An arginine on a strand of the target lies at the heart of this binding site, with an aspartate, a tyrosine and arginines of the antibody gathered around it. The target is a cyanophage baseplate Pam3 plug gp18 domain-containing protein from Methylobacteriaceae, possibly just one domain of it, and the binder is an antibody Fv. All structures and binding effects here are computed rather than measured, and may be mistaken.

Target sequence: MSGTPQEIPMQPGNRTFGVTLAGKPYLMRQLWNDVADPPFYAIDITPANGDTFADGSTLLAGLPLLTGVDLFGQFGYLGIGGKLVVTSDRDTGEDPTQDGLGVTSRLYFIPD

Starting design: VH: QVQLQQSGPRLVRPSQTLSLTCAISGDSITNSHYDWNWIRQSPSRGLEWLGYTAYRSKWYNDYAVSVKSRITVNPDTSRNQFTLQLNSVTPEDTALYYCARMDPNRYFDYWGQGTLVTVSS VL: QSALTQPASVSGSPGQSITISCTGTSSVSDREQFVSWYQQHPDKAPKVLLYYVSNRPSGVSSRFSGSKSGNTASLTISGLQAEDQADYHCSSFEDTDPAVFGGGTKLTVL

Backbone model:
Amino acid sequence: MSGTPQEIPMQPGNRTFGVTLAGKPYLMRQLWNDVADPPFYAIDITPANGDTFADGSTLLAGLPLLTGVDLFGQFGYLGIGGKLVVTSDRDTGEDPTQDGLGVTSRLYFIPD
Amino acid sequence: QVQLQQSGPRLVRPSQTLSLTCAISGDSITNSHYDWNWIRQSPSRGLEWLGYTAYRSKWYNDYAVSVKSRITVNPDTSRNQFTLQLNSVTPEDTALYYCARMDPNRYFDYWGQGTLVTVSS
Amino acid sequence: QSALTQPASVSGSPGQSITISCTGTSSVSDREQFVSWYQQHPDKAPKVLLYYVSNRPSGVSSRFSGSKSGNTASLTISGLQAEDQADYHCSSFEDTDPAVFGGGTKLTVL
């Protein structure tokens, strides 16, 4: 049984912002990878306030934003305490486009 | 122990390119944990962030709006260093230039020793 | 001119406490805690004292402490010592700008 989804407000472009996930503060940085084919957004996530993930590490780098999957699915050992999911407003279920992040694609954290 | 050692000319003529180098010891420029930054300081503007380079399976760069049209920050993995190039300089670019490493928690934990660059004829 | 406002100077006597303000820090919940402070002695590079408002990196004296109320962050130096005489800079960030600095505060120890 999952908790209430929390929308993480996103905007197009490269940005850095703080977010609280499951009561713990993090810093997120979104980056547009224009070298890949197709191009995509990736995010970096770090615990704020000098804290660590459950395994003692301090950065999850380069996590691709893909629609319809639990982006934390391979990272349960970090102990973030929820799922990270991208949704699309379009019927195609596309991954976030350069100008569509926060517009036609949205990011949600779903607490355990 | 991480150290940032700067080098480059201290006098540059107007309209030329300012070029500085920051050599890294005790860490790798490809360490995805950190961003590698240039910051300058002048009496009229104080501390001013200029730009960074960072490795995340590819090189990412961002630059301050005030210099974005003139600046490039380039990594050099073979020498474990990064450079600042600032084109078309004017006397207003006279400043003390620092390189600095940024932690993911958004603070600069190591700084180079500083290089005073004077732009004049 | 910086968007972050600091007093141009402050002074104190050895053993006293002083506080330096930094106004204009973000009150937006996603950035409000990301304030850092740097100490800079003459002819030296800045050295980080605090990040995330009040966190001290390893090796920084517990005499340095930080707080924030609304859009104003504060650095407090307790047990003031002669070597604390320096310039002090606050810093925050914007969405696309990883560092914005205050104008700096010169601390004189009398």

Binder residues carry H: for the heavy chain or L: for the light chain, and unprefixed residues belong to the target. Numbering runs sequentially along each chain.

At the outset, that arginine, Arg29, forms a salt bridge with H:Asp35 and a hydrogen bond with H:Tyr52. CDR-H2 also covers the stretch from Leu31 to Val35, CDR-L3 meets the strand around Arg15, and CDR-H3 and CDR-L2 share the loop from Ala48 to Gly50. Each step makes one replacement in the working design, the best so far, and only improvements are carried forward.

The predicted effect of L:Glu94Thr on binding is negative. The CDR-L3 glutamate has no stable target contact, and threonine only grazes Thr16. Elsewhere, H:Lys58 loses Asn33, Val35 and its salt bridge to Asp34, which may outweigh gains such as a hydrogen bond from L:Arg31 to the Thr16 backbone.

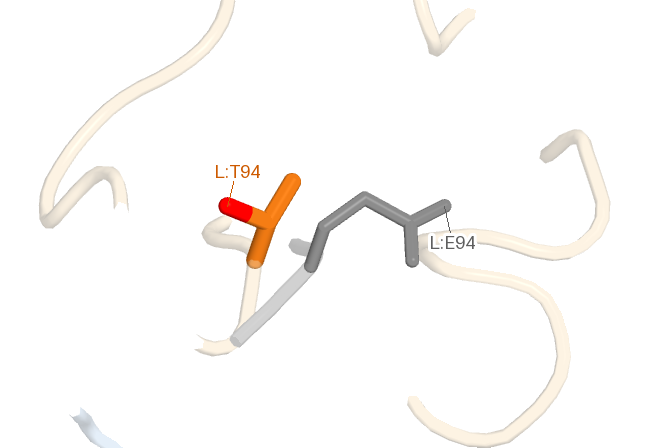
L:Glu94Thr is shown with the old side chain gray and the new one orange; target residues, blue in close-ups, are too distant to appear here. The close-ups each come from a single predicted structure, whose polar contacts are dashed; the text goes by what most predictions agree on, which may be fewer bonds.

Introduced into the binder, H:Asn105His gives a predicted affinity that is severely compromised. This CDR-H3 asparagine hydrogen-bonds to the backbone of Pro47 and Asn49, whereas histidine merely rests against Gly50. The rigid ring probably cannot place its polar atoms where that backbone needs them.

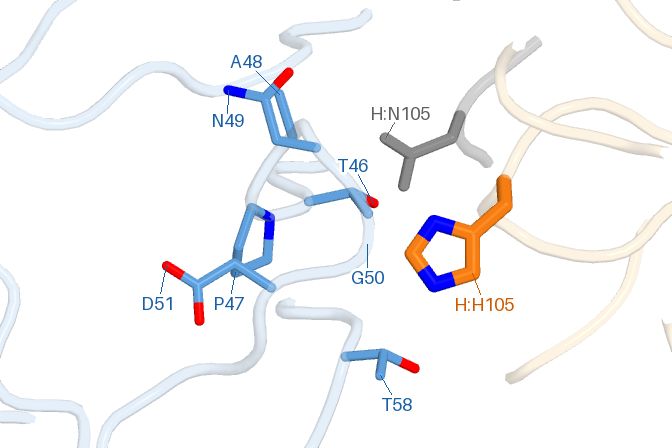
H:Asn105His is shown with target residues including Pro47, Asn49 and Gly50.

Following H:Asn105Glu, computed affinity increases over the working design. Glutamate packs against Ala48 and hydrogen-bonds to the backbone of Asn49 and Gly50, giving up Pro47. A carboxylate is a good acceptor for backbone NH groups, and its longer reach seems to suit this loop. The replacement joins the working design.

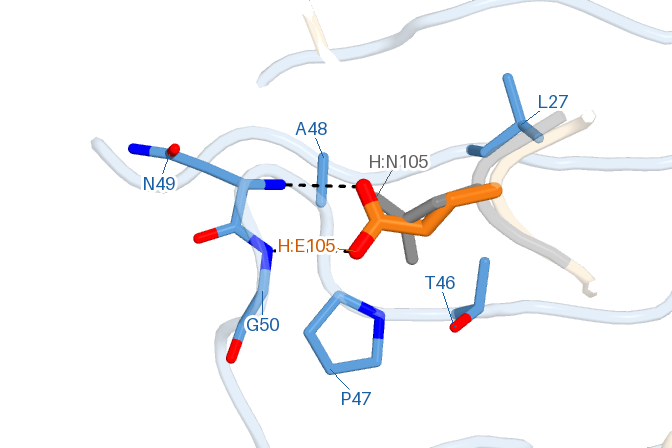
H:Asn105Glu is shown beside the target segment from Thr46 to Gly50.

The next step, H:Glu105Tyr, is modelled as highly unfavorable for binding. No reliable pose emerges, so the new contacts are unknown. Plausibly, a bulky ring cannot reproduce glutamate's bonds to Asn49 and Gly50, much as with histidine.

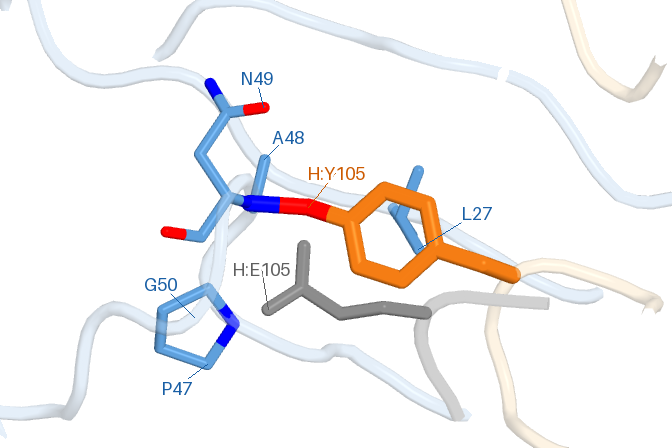
H:Glu105Tyr is shown with Leu27 and the target segment from Pro47 to Gly50.

The predicted grip of the L:Tyr52Leu variant loosens sharply. This CDR-L2 tyrosine lies against Ala48 and Asn49, while the leucine variant cannot be placed with confidence. A branched aliphatic group may be a poor substitute for a flat ring against this loop.

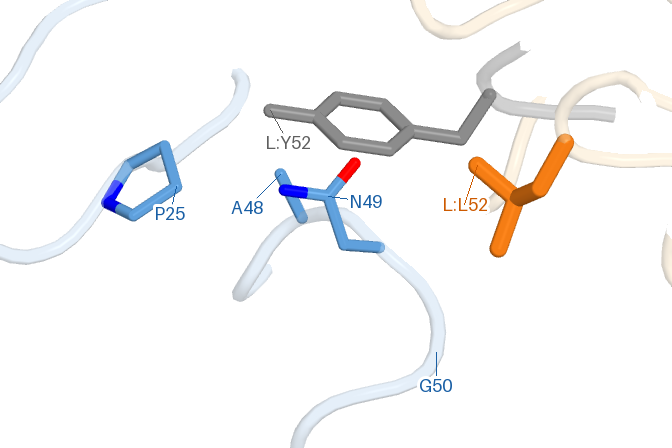
L:Tyr52Leu is shown with target Pro25, Ala48, Asn49 and Gly50.

The computed effect of H:Glu105Leu on binding is strongly negative. The pose is again uncertain, but a leucine side chain cannot make glutamate's hydrogen bonds in any orientation. Since leucine is close to asparagine in size, the result suggests that polarity matters here as well as shape.

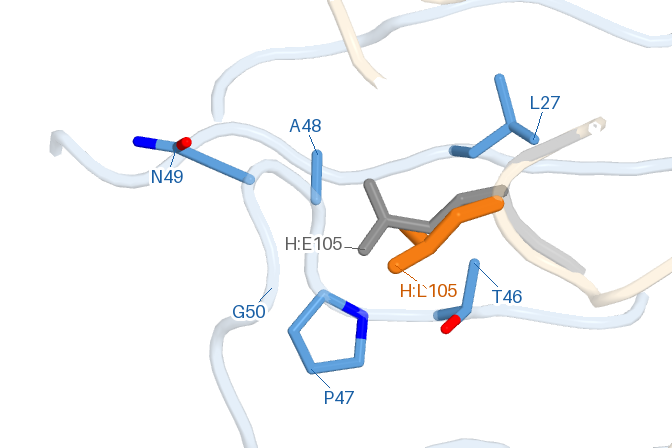
H:Glu105Leu is laid onto the earlier design's pose, with target Leu27 and Thr46 to Gly50.

Placed in the binder, L:Tyr52Gln gives an expected affinity that is badly compromised. Glutamine keeps tyrosine's contacts with Ala48 and Asn49 and even adds a hydrogen bond to the Asn49 backbone. However, L:Asn55 loses its bond to the Asn49 side chain, H:Glu105 leaves Ala48, and H:Arg106 leaves Thr16. Taken with the leucine result, this suggests that the ring supplies a shape that supports the surrounding contacts.

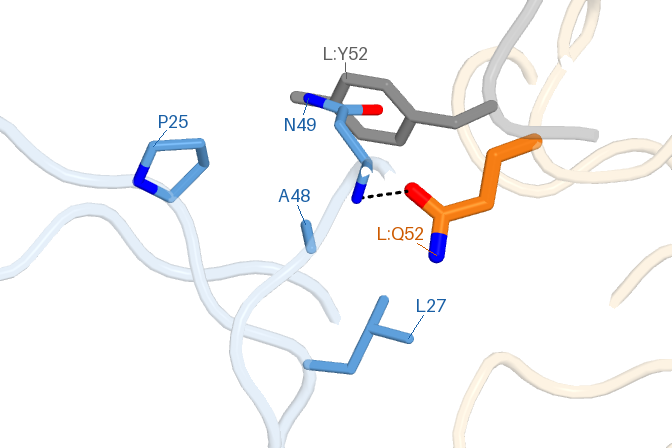
L:Tyr52Gln is shown with target Pro25, Leu27, Ala48 and Asn49.

After H:Tyr60Gly, predicted affinity decreases relative to the working design. The CDR-H2 tyrosine covers Leu31 and Asn33, whereas glycine hardly reaches Leu31. H:Asp62 picks up a hydrogen bond to Asn14, but this apparently does not repay the lost packing.

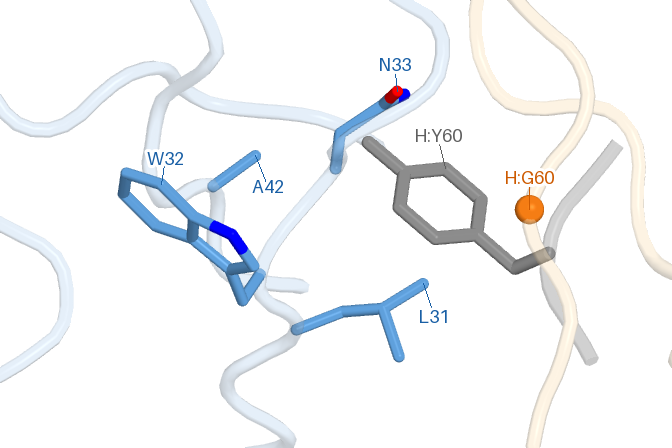
H:Tyr60Gly is shown with target Leu31, Trp32, Asn33 and Ala42.

The replacement H:Arg106Tyr is computed to be very unfavorable for binding. The CDR-H3 arginine sits against Thr16 and Leu27, close to the like charge of Arg29. Tyrosine removes that apparent repulsion, keeps the packing and hydrogen-bonds to Thr16 and Arg29. These contacts look better and do not explain the result.

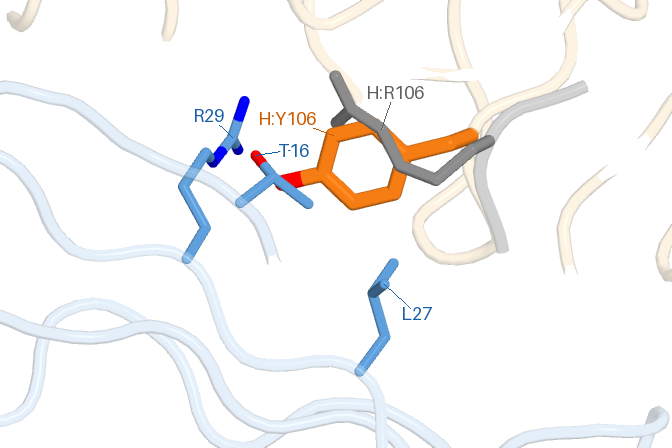
H:Arg106Tyr is shown with target Thr16, Leu27 and Arg29.

With H:Pro104Met, the modelled grip on the target loosens. This CDR-H3 proline touches Thr46 and Leu59, and methionine retains only Thr46. Proline also restricts the backbone, so it may help hold its neighbor H:Glu105 in position.

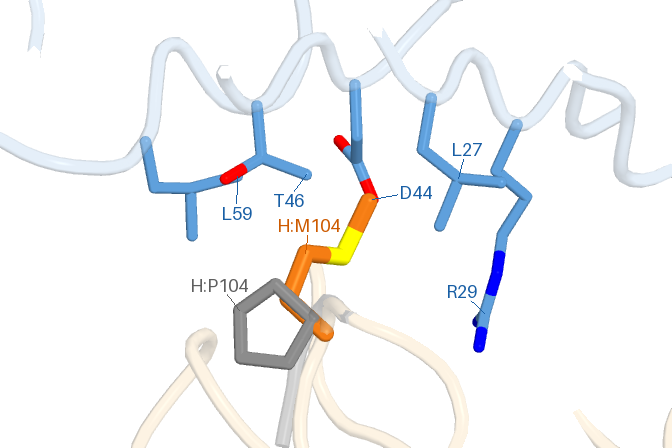
H:Pro104Met is shown with target residues including Asp44, Thr46 and Leu59.

The expected effect of L:Asp95Ile on binding is markedly negative. The CDR-L3 aspartate forms a salt bridge with Arg15, and the variant yields no trustworthy pose. The likely cost is that a hydrophobic side chain offers nothing to the arginine's charge.

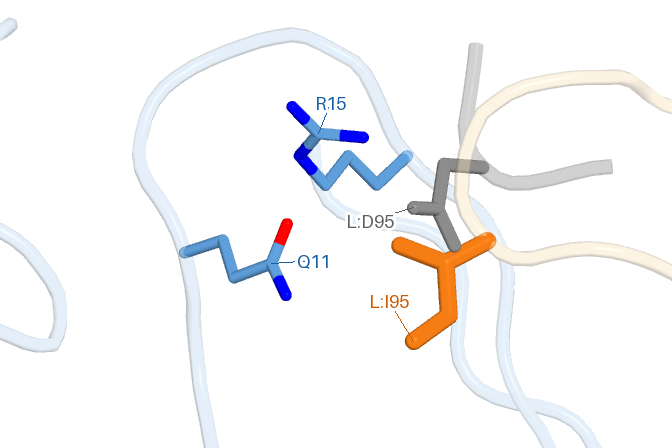
L:Asp95Ile is shown with target Gln11 and Arg15.

Introduced into CDR-H1, H:His33Arg gives an improved predicted affinity. Histidine simply packs against Thr58 and Leu59. Arginine keeps Leu59 and hydrogen-bonds to both the side chain and the backbone of Thr58, so its long stem and donor-rich tip seem to match this mixed patch. H:Tyr60 also gains a bond to the Trp32 backbone. The working design now carries this replacement alongside H:Glu105.

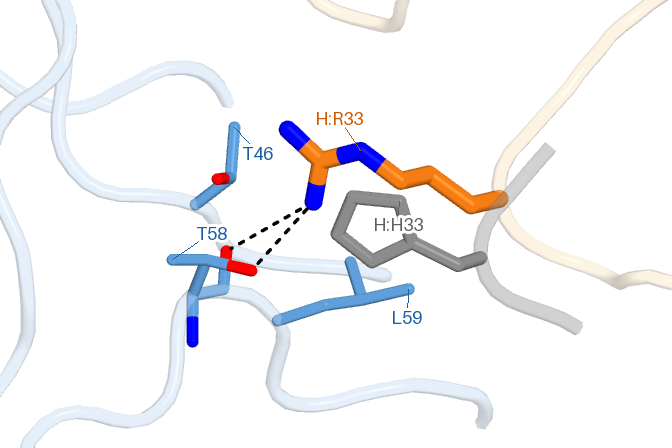
H:His33Arg is shown with target Thr46, Thr58 and Leu59.

Against this new working design, computed affinity decreases following H:Arg106Ser. Arginine leans on Thr16, while the short serine only brushes Thr16 and Leu27. The binder shifts, and H:Lys58 loses its salt bridge to Asp34. As with tyrosine, removing the charge near Arg29 brings no net benefit, suggesting that arginine contributes more than its contacts reveal.

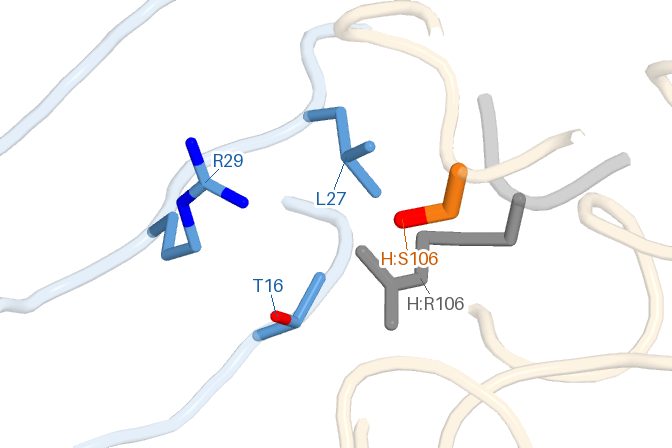
H:Arg106Ser is shown with target Thr16, Leu27 and Arg29.

The step H:Pro104Ile is predicted to be unfavorable for binding. Proline now only skims Leu27 and Thr46, and isoleucine makes fuller contact with Thr46. Yet H:Arg33 loses Leu59 and its bond to the Thr58 side chain. Both larger replacements at this position are consistent with proline serving mainly to shape the loop.

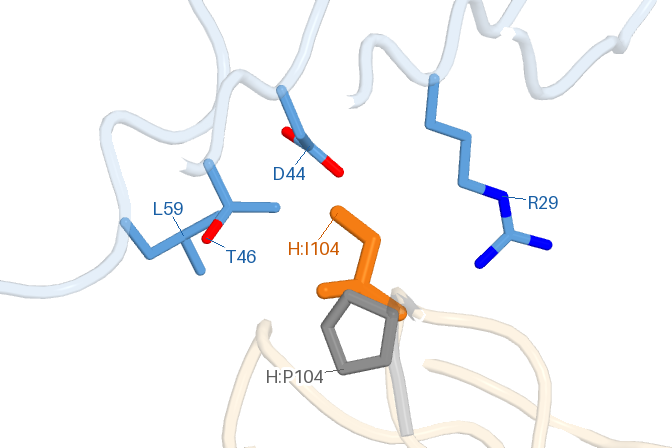
H:Pro104Ile is shown with target Arg29, Asp44, Thr46 and Leu59.

The grip of the H:Arg33Asn variant is expected to loosen. Arginine's hydrogen bonds to Thr58 and packing against Leu59 give way to glancing contacts. Asparagine can donate hydrogen bonds too, but like histidine it is probably too short to make them here.

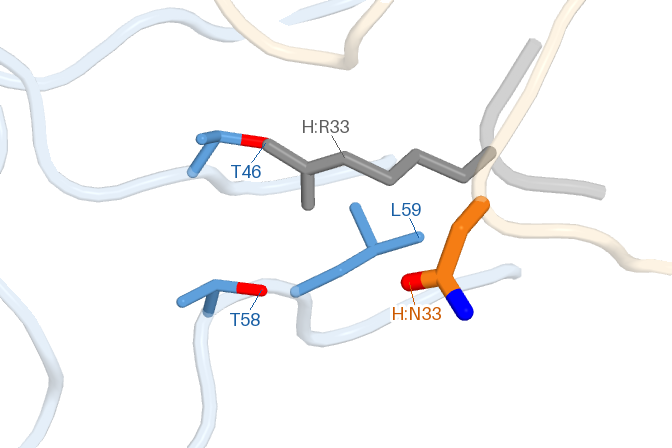
H:Arg33Asn is shown with target Thr46, Thr58 and Leu59.

Tried again with H:Arg33 in place, L:Tyr52Leu has a strongly negative predicted effect on binding. Once more, removing the ring that lies against Ala48 and Asn49 leaves no dependable pose. The gain at Thr58 does not appear to make this tyrosine dispensable.

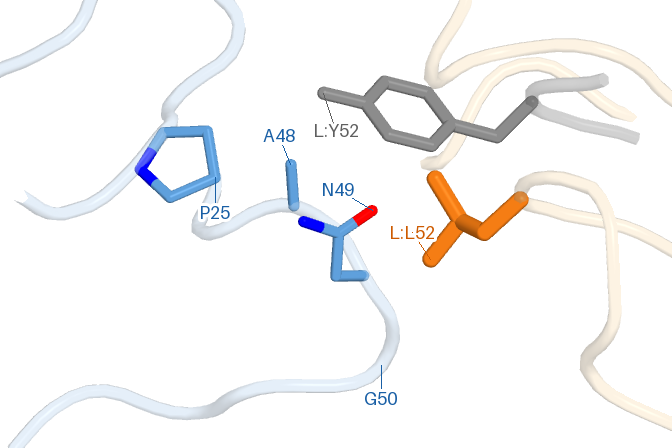
L:Tyr52Leu is shown beside target Pro25, Ala48, Asn49 and Gly50.

The best design overall combines H:Asn105Glu and H:His33Arg. It is predicted to bind far better than the start, and its interface is modelled with confidence.

Final design: VH: QVQLQQSGPRLVRPSQTLSLTCAISGDSITNSRYDWNWIRQSPSRGLEWLGYTAYRSKWYNDYAVSVKSRITVNPDTSRNQFTLQLNSVTPEDTALYYCARMDPERYFDYWGQGTLVTVSS VL: QSALTQPASVSGSPGQSITISCTGTSSVSDREQFVSWYQQHPDKAPKVLLYYVSNRPSGVSSRFSGSKSGNTASLTISGLQAEDQADYHCSSFEDTDPAVFGGGTKLTVL

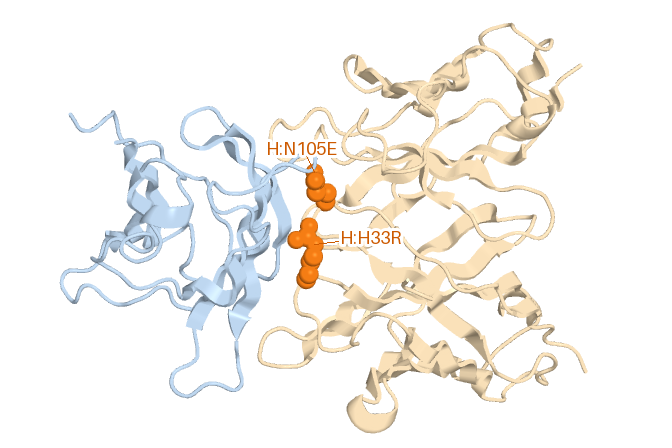
The whole final complex is shown with the target pale blue, the binder pale orange, and H:Arg33 and H:Glu105 as orange spheres.

Against this target, the predictions favor polar side chains long enough to reach the backbone of its loops: glutamate at H:105 for Asn49 and Gly50, and arginine at H:33 for Thr58, with its stem against Leu59. They favor keeping tyrosine at L:52 against Ala48 and Asn49, tyrosine at H:60 over Leu31 and Trp32, and an acid at L:95 opposite Arg15, along with H:Pro104, H:Arg106 and L:Glu94. The final interface also includes salt bridges from H:Asp35 to Arg29, H:Arg56 to Asp44 and H:Lys58 to Asp34, although no step tests these directly.

The predictions disfavor rings or leucine at H:105, shorter side chains at H:33, loss of the ring at L:52 or H:60, a hydrophobic residue at L:95 and larger hydrophobic residues at H:104. They also caution against judging by contacts alone, since neither an added hydrogen bond nor the removal of a like charge near Arg29 guarantees better predicted binding.